Q: A phenylalanine in a loop sits amid the charged residues of this site on a Bacteroidota prolyl-tRNA editing protein. What suits such a surface? Here are the sequences.

Target: MASTELEEKRTKVYELLSNLNIDYKVYEHPPLDTIEIAQEYWKDIDAMHCKNLFFRNHKGNKHYLVIIKDTTPFVLKGLEKKLKQGKLTFGSEKRLSTYMGVKPGSVSPFGLINDGEHHVYVFMDEQLKTAEYISFHPNDNTASLVLKFSDFIKYLNYMGNKFEFISPNADID

Starting minibinder: SRERREKRRLRRRLRRLLERARELGIKSDEFEAMMQQLEDPDQLDFIEIEELEDFIRLVEEKIRKYEEAEEAAQ

A model of the two together, with the target as the first chain:
């Protein structure tokens, strides 16, 4: 029985989206260990694909999910300037489990389902607004879930976490 | 202290691994971000042991998979 825990994680996402009357499509695949491998599987999926980066602040008392298009390069100092949250450190596996209920490799805004206190602050690249469809793992890195960008925003509003869009400034170049 | 010595040991190991990944031609914005953190004197003591251990595992795994893929292509 391949990972019953991961099956439970993806099912919870599907149930929530269905309860919100959000249409979605799921594509199953092996774990996509690198962005390069993922892009080979994703080339036939007509949706914007994303990097999902999980950070903590310097003190370790605030956590952030940063969502950018998969092909957009980033530089840490540039993100720090854009987020205006001070110095950033990638969150540990323990912090991912605690605040988002996901493992490295499965980081997803659908992990907010496990953030009952709305602790995680979400930042999204403004470029995401150009997507008709967007794709994320359903907290399980053996699947990719595709939905309308407008429905993704509906999901975020329902979850209640703070979110905002960041400008794709020249400093990232 | 014992904790500070352990952190220094882990930071040195992570730095060596990141340099090795770069020498192999592995391109990763995440790895460059990790290197930036290691090079920032204001950040050094704030990276926790568990985070350093996680980063080491991630970089080691990426190198291993890269080397496996290179062997399969030859």
């Amino acid at each position: 029985m391949a990972s019953t825990e991961l099956e439970e994680k993806r099912t919870k996402v599907y149930e929530l989206l269905s309860n919100l009357n959000i249409d979605y499509k799921v594509y199953e695949h092996p774990p996509l260990d690198t962005i390069e491998i993922a892009q080979e599987y994703w080339k036939d999926i007509d949706a914007m694909h994303c990097k999902n980066l999980f950070f903590r602040n310097h003190k370790g008392n605030k956590h952030y999910l940063v969502i950018i298009k998969d092909t957009t390069p980033f530089v840490l100092k540039g993100l720090e300037k854009k987020l205006k949250q001070g110095k950033l450190t990638f969150g540990s596996e323990k912090r991912l489990s605690t605040y988002m209920g996901v493992k490295p490799g499965s980081v997803s805004p659908f992990g907010l389902i496990n953030d009952g206190e709305h602790h995680v602050y979400v930042f999204m690249d403004e470029q995401l607004k150009t997507a008709e469809y967007i794709s994320f793992h359903p907290n399980d890195n053996t699947a990719s879930l595709v939905l309308k960008f407008s429905d993704f925003i509906k999901y975020l509003n329902y979850m209640g976490n703070k979110f905002e869009f960041i400008s794709p400034n020249a400093d990232i170049d | 202290s014992r904790e500070r010595r352990e952190k220094r040991r882990l930071r040195r190991r992570l730095r060596r691994l990141l340099e090795r990944a770069r020498e192999l031609g592995i391109k990763s914005d995440e790895f460059e971000a990790m290197m930036q953190q290691l090079e920032d004197p204001d950040q050094l003591d704030f990276i926790e042991i568990e985070e350093l251990e996680d980063f080491i595992r991630l970089v080691e795994e990426k190198i291993r998979k890269y080397e496996e893929a290179e062997e399969a292509a030859q």

A: That residue is the target's Phe90. All structures and binding effects here come from computation, not laboratory measurement. Each step is compared with the template, the best design so far. Changed residues are the binder's, and their partners are the target's.

Q: What about Asp40 to Leu, Ile47 to Thr and Glu50 to Gln?

A: Asp40 pairs with Lys87, Ile47 grazes Arg56, and Glu50 hydrogen-bonds to Ser92. The calculation strongly disfavors the variant and finds no reliable placement. Removing acids near basic partners may be responsible.

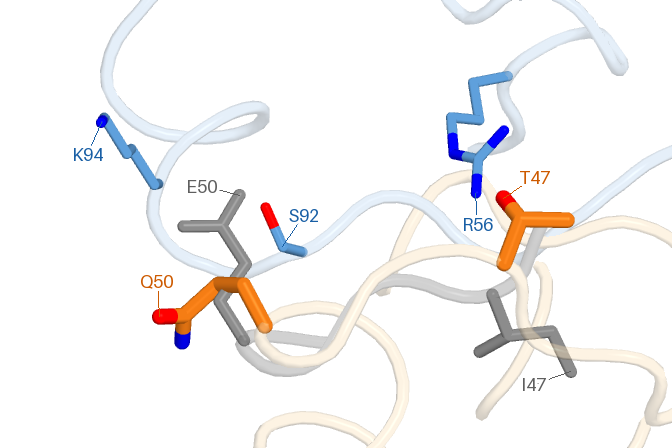
Glu50 to Gln and Ile47 to Thr, overlaid near Arg56, Ser92 and Lys94, with old side chains gray, new ones orange and target residues blue. Here and below, any dashes link polar atoms that lie close in one sampled model; the text follows the consensus of the predictions, so the two can differ.

Q: And Glu19 to Arg, Gln36 to Glu and Glu48 to Thr?

A: Glu19 has no lasting partner, Gln36 lies against Leu76 and Lys77, and Glu48 brushes Arg56. Predicted binding is about level, so the template stays. Glu36 hydrogen-bonds to the Leu76 and Lys77 backbone, apparently standing in for glutamine.

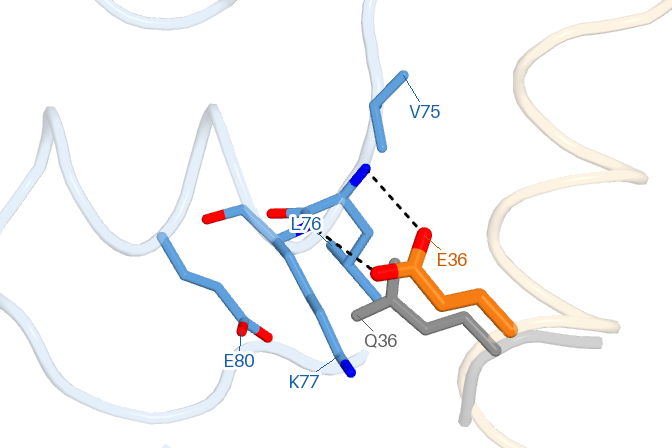
Gln36 to Glu beside Leu76 and Lys77.

Q: Glu30 to Asp, Asp42 to Leu and Glu50 to Arg?

A: Glu30 rests on Leu53, Phe74 and Phe90, Asp42 skims His58, and Glu50 meets Ser92 and Lys94. This underperforms badly in silico, with uncertain docking. Arginine might repel Lys94, and aspartate has less reach.

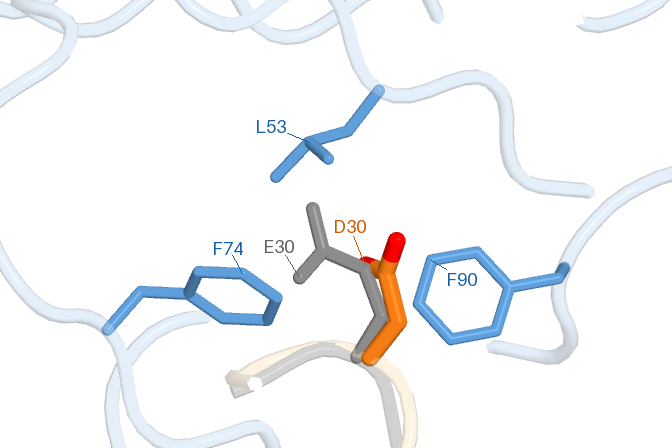
Glu30 to Asp, overlaid near Leu53, Phe74 and Phe90.

Q: How do Gln36 to Tyr, Glu50 to Trp and Phe55 to Ile fare?

A: Gln36 bonds to Lys77's backbone, Glu50 bonds to Ser92, and Phe55 leans on Phe90. Binding is predicted to weaken greatly. Tyr36 reaches Glu80, but both original bonds vanish and Ile55 leaves Phe90, losses that may outweigh the gain.

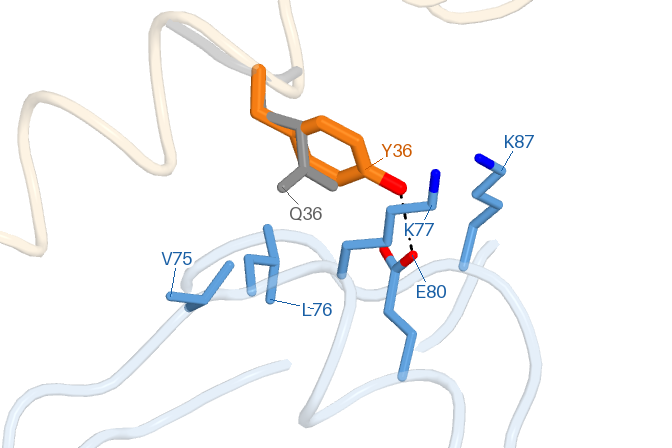
Gln36 to Tyr near Leu76, Lys77 and Glu80.

Q: Asp29 to Phe, Ala33 to Tyr and Gln37 to Ser?

A: Asp29 salt-bridges Lys51, Ala33 touches Leu76 and Phe90, and Gln37 bonds to Thr89. The calculation is essentially indifferent, and nothing carries forward. The binder shifts, Phe29 lies on Lys51, and Tyr33 nestles among the target's Phe55, Phe74 and Phe90. Ser37 loses contact, so gains and losses may cancel.

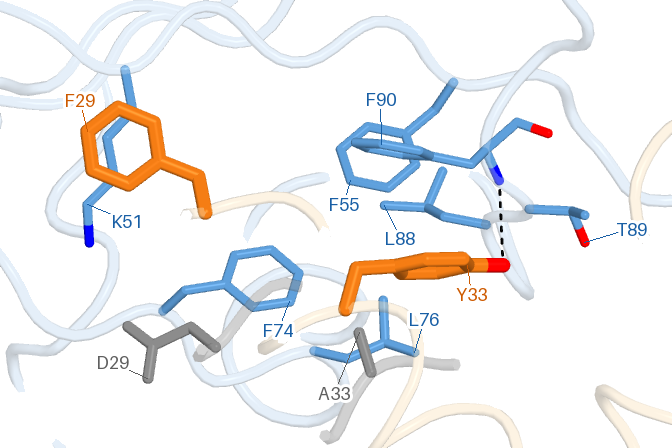
Ala33 to Tyr and Asp29 to Phe near Lys51, Phe74 and Phe90.

Q: What follows from Asp29 to Asn, Asp40 to Glu and Asp54 to His?

A: These aspartates engage Lys51, Lys87 and the Glu93 backbone, respectively. The set is heavily disfavored by the calculation. No dependable complex emerges, so contacts cannot explain why.

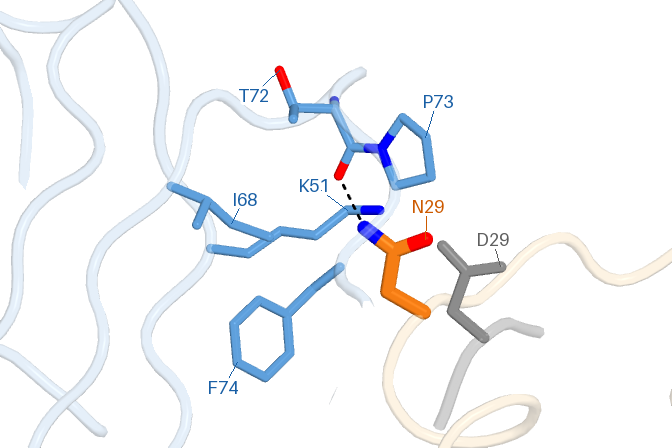
Asp29 to Asn near Lys51, Pro73 and Phe74.

Q: Glu51 to Arg, Phe55 to Met and Lys65 to Glu?

A: Glu51 pairs with Arg56 and Arg95, Phe55 meets Phe90, and Lys65 pairs with Asp33. Much weaker binding is predicted, without a settled position. Both charge reversals plausibly turn attraction into repulsion.

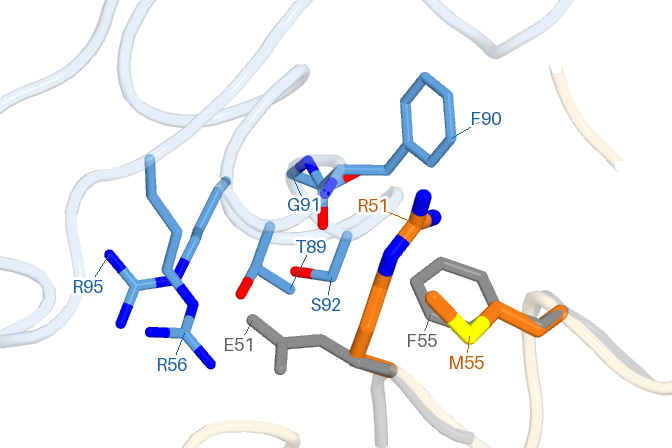
Glu51 to Arg and Phe55 to Met, overlaid near Arg56, Phe90 and Arg95.

Q: And Asp40 to Val, Phe55 to Val and Lys65 to Tyr?

A: The originals contact Lys87, Phe90 and Asp33, respectively. The variant underperforms severely in silico and cannot be placed with confidence. Neutral replacements cannot form the salt bridges, which may be the cost.

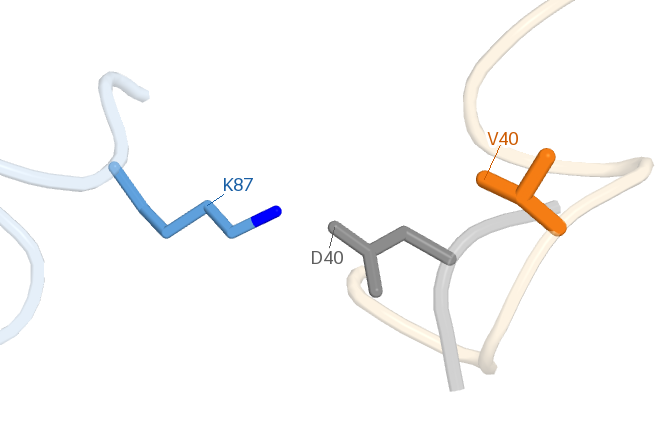
Asp40 to Val, overlaid near Lys87.

Q: Glu30 to Lys, Asp40 to Glu and Glu50 to Ala?

A: Glu30 lies against Phe74 and Phe90, Asp40 pairs with Lys87, and Glu50 bonds to Ser92. The calculation disfavors this by a wide margin, leaving the arrangement unresolved. Added positive charge may suit this lysine-rich surface poorly.

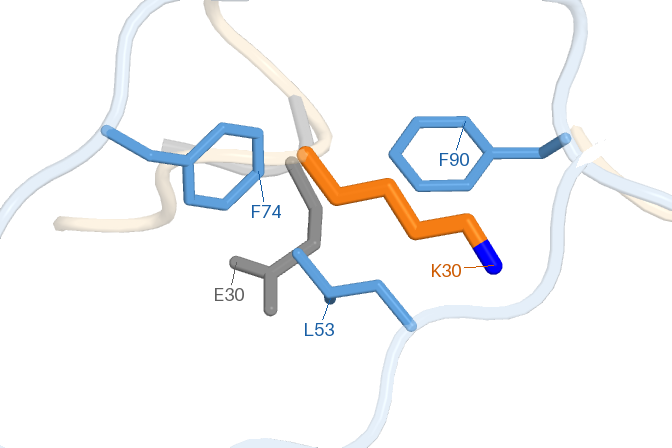
Glu30 to Lys, overlaid near Leu53, Phe74 and Phe90.

Q: What of Glu30 to Ala, Ala33 to Ser and Phe55 to His?

A: All three touch Phe90. The changes are predicted to weaken binding plainly. Ser33 and His55 still meet that ring, but Ala30 hardly reaches it, and hydrogen bonds to Lys77 and Thr89 disappear. Thinner, more polar cover probably suits the hydrophobic patch less.

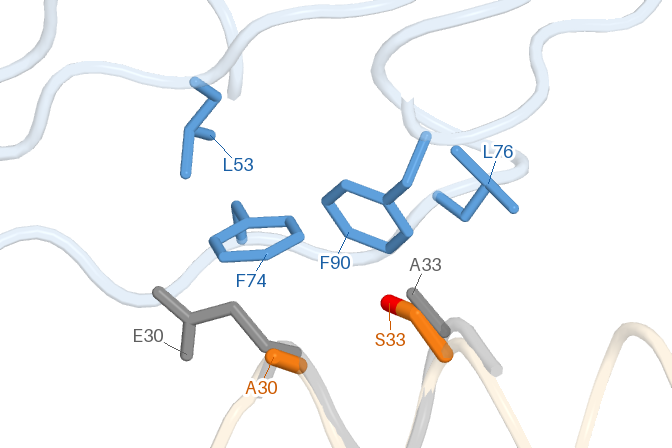
Ala33 to Ser and Glu30 to Ala near Phe74, Leu76 and Phe90.

Q: Asp40 to Pro, Phe46 to Gly and Asp54 to Val?

A: Asp40 pairs with Lys87, Phe46 covers His58 and bonds through its backbone to Arg56, and Asp54 bonds to Glu93's backbone. This underperforms sharply in silico, with no credible docking. Proline and glycine could also disturb the binder's shape.

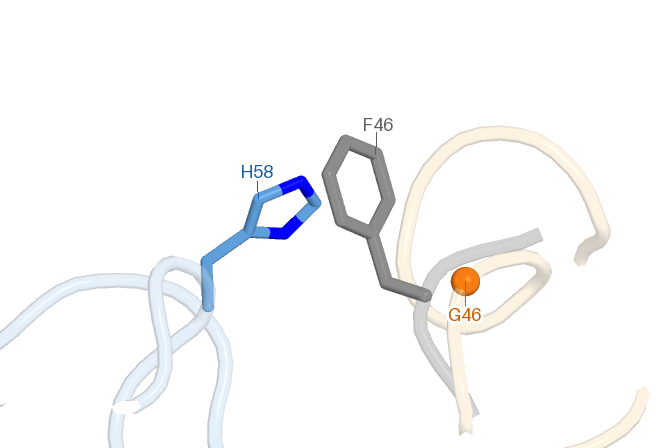
Phe46 to Gly, overlaid near His58.

Q: How about Glu51 to Lys, Asp54 to Glu and Arg57 to Val?

A: Glu51 bridges Arg56 and Arg95, while Asp54 and Arg57 sit by Glu93. A large loss of binding is predicted, and the placement is doubtful. Lysine facing arginines is a likely contributor.

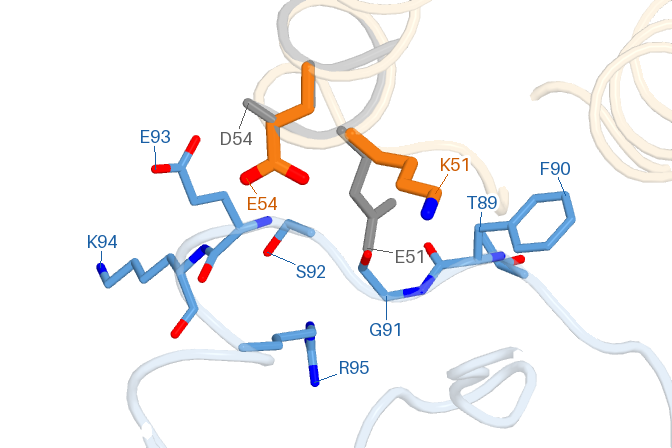
Glu51 to Lys and Asp54 to Glu, overlaid near Glu93 and Arg95.

Q: Asp42 to Ala, Phe46 to Met and Glu51 to Leu?

A: Asp42 grazes His58, Phe46 rests on it, and Glu51 pairs with the arginines. The calculation strongly disfavors the trio and yields no trustworthy complex. Losing the acid at 51 may matter even without charge reversal.

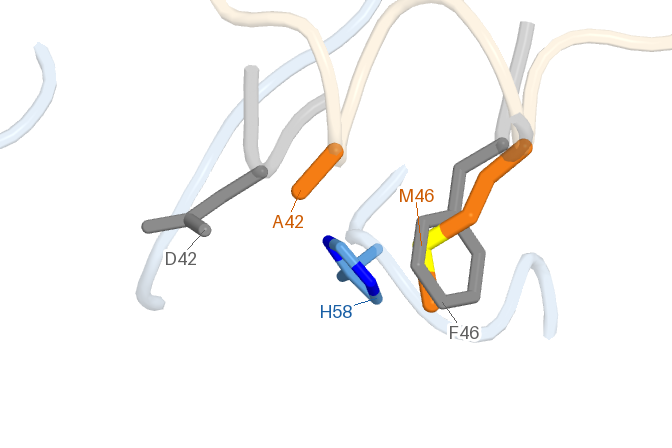
Phe46 to Met and Asp42 to Ala, overlaid near His58.

Q: And Asp29 to Tyr, Glu48 to Ala and Leu58 to Phe?

A: Asp29 engages Lys51, Pro73 and Phe74, Glu48 skims Arg56, and Leu58 has no stable partner. The variant clearly outperforms in silico and becomes the template. The binder shifts: Tyr29 lies along Lys51, Asn52 and Leu53, bonding to Asn52's backbone, while Phe58 covers Pro104 and Gly105. Ala48 still only skims Arg56. The rings probably bury more surface, though neither is tested alone.

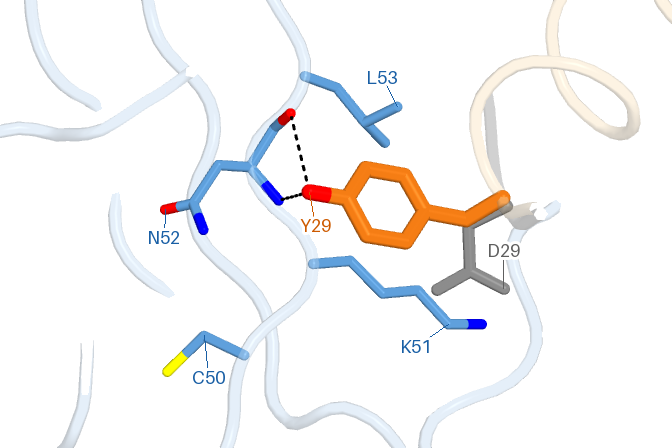
Asp29 to Tyr beside Lys51, Asn52 and Leu53, with the old binder laid onto the new pose.

Q: Gln36 to Glu, Gln37 to Pro and Lys62 to Arg?

A: Gln36 now bonds to the backbone of Phe74 and Leu76, Gln37 bonds to Phe90's backbone, and Lys62 pairs with Asp33. Binding is predicted to weaken markedly. Arg62 stays on Asp33, but Glu36 and Pro37 merely touch Leu76. Since Glu36 was tolerated in the earlier pose, helix-disrupting proline is a reasonable suspect.

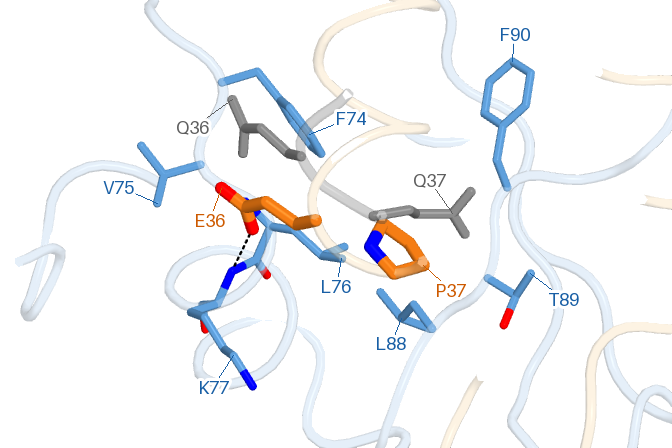
Gln36 to Glu and Gln37 to Pro near Phe74, Leu76 and Phe90.

Q: What about Gln37 to Asp, Asp40 to Asn and Gln43 to Val?

A: Gln37 bonds to Phe90's backbone, Asp40 bridges Lys77 and Lys87, and Gln43 bonds to Glu80, Leu88 and Thr89. This is heavily disfavored by the calculation. Asp37 just touches Thr89, Asn40 grazes His58, and Val43 disengages. Dismantling that polar network is the likely cause.

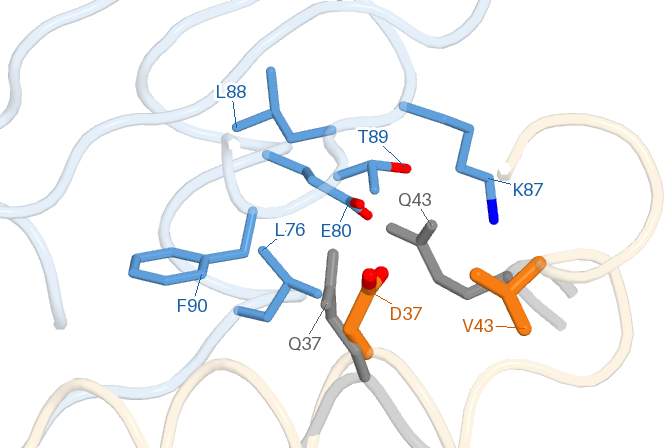
Gln37 to Asp and Gln43 to Val near Glu80, Thr89 and Phe90.

Q: Ala48 to Glu, Phe55 to Met and Lys65 to Arg?

A: Ala48 brushes Arg56, Phe55 lies along Phe90, Gly91 and Ser92, and Lys65 scarcely reaches Asp33. The set is clearly favored by the calculation and becomes the template. Arg65 rests on Pro31 and salt-bridges Asp33, the restored Glu48 approaches Arg56 and Arg95, and binder Arg57 pairs with Glu93. Met55 only grazes Phe90, so charge matching seems the likelier benefit, though no change is isolated.

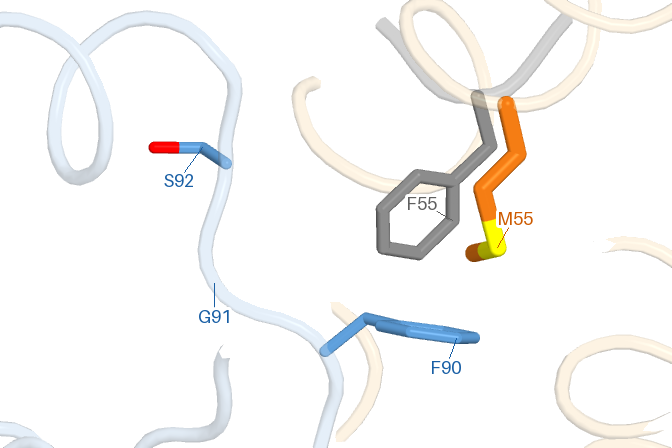
Phe55 to Met beside Phe90, Gly91 and Ser92.

Q: Which design stands best overall?

A: This latest template, which far outperforms the start in silico and has a confidently modelled interface. It carries Tyr29, Met55, Phe58 and Arg65.

Final sequence: SRERREKRRLRRRLRRLLERARELGIKSYEFEAMMQQLEDPDQLDFIEIEELEDMIRFVEEKIRRYEEAEEAAQ

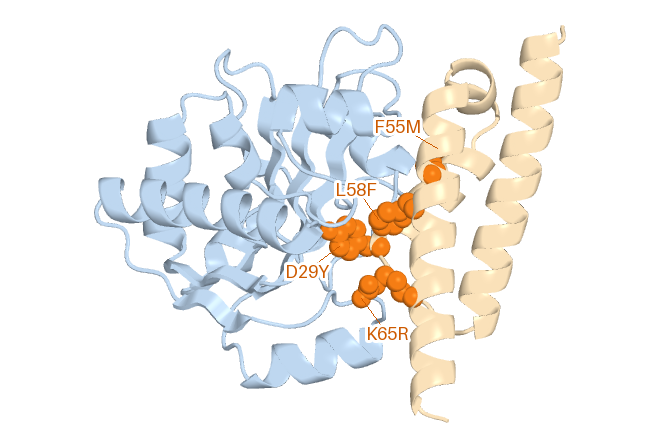
The final complex, with the target pale blue, the binder pale orange and side chains differing from the start as orange spheres.

Q: What does this target want from a binder?

A: The predictions favor aromatics at binder positions 29, against target residues 51 to 53, and 58, over Pro104 and Gly105. They favor keeping Phe46 on His58, nonpolar Ala33 and Met34 on Phe90, and hydrogen-bonding glutamines at 36, 37 and 43. Charges should complement the target: acids at 40 for Lys77 and Lys87 and at 51 for Arg56, and bases at 57 for Glu93 and at 62 and 65 for Asp33.

They disfavor sets that reverse those charges, replace Asp40, Glu50 or Asp54, or put proline or glycine at the interface. Because changes come in groups, each individual preference remains an inference.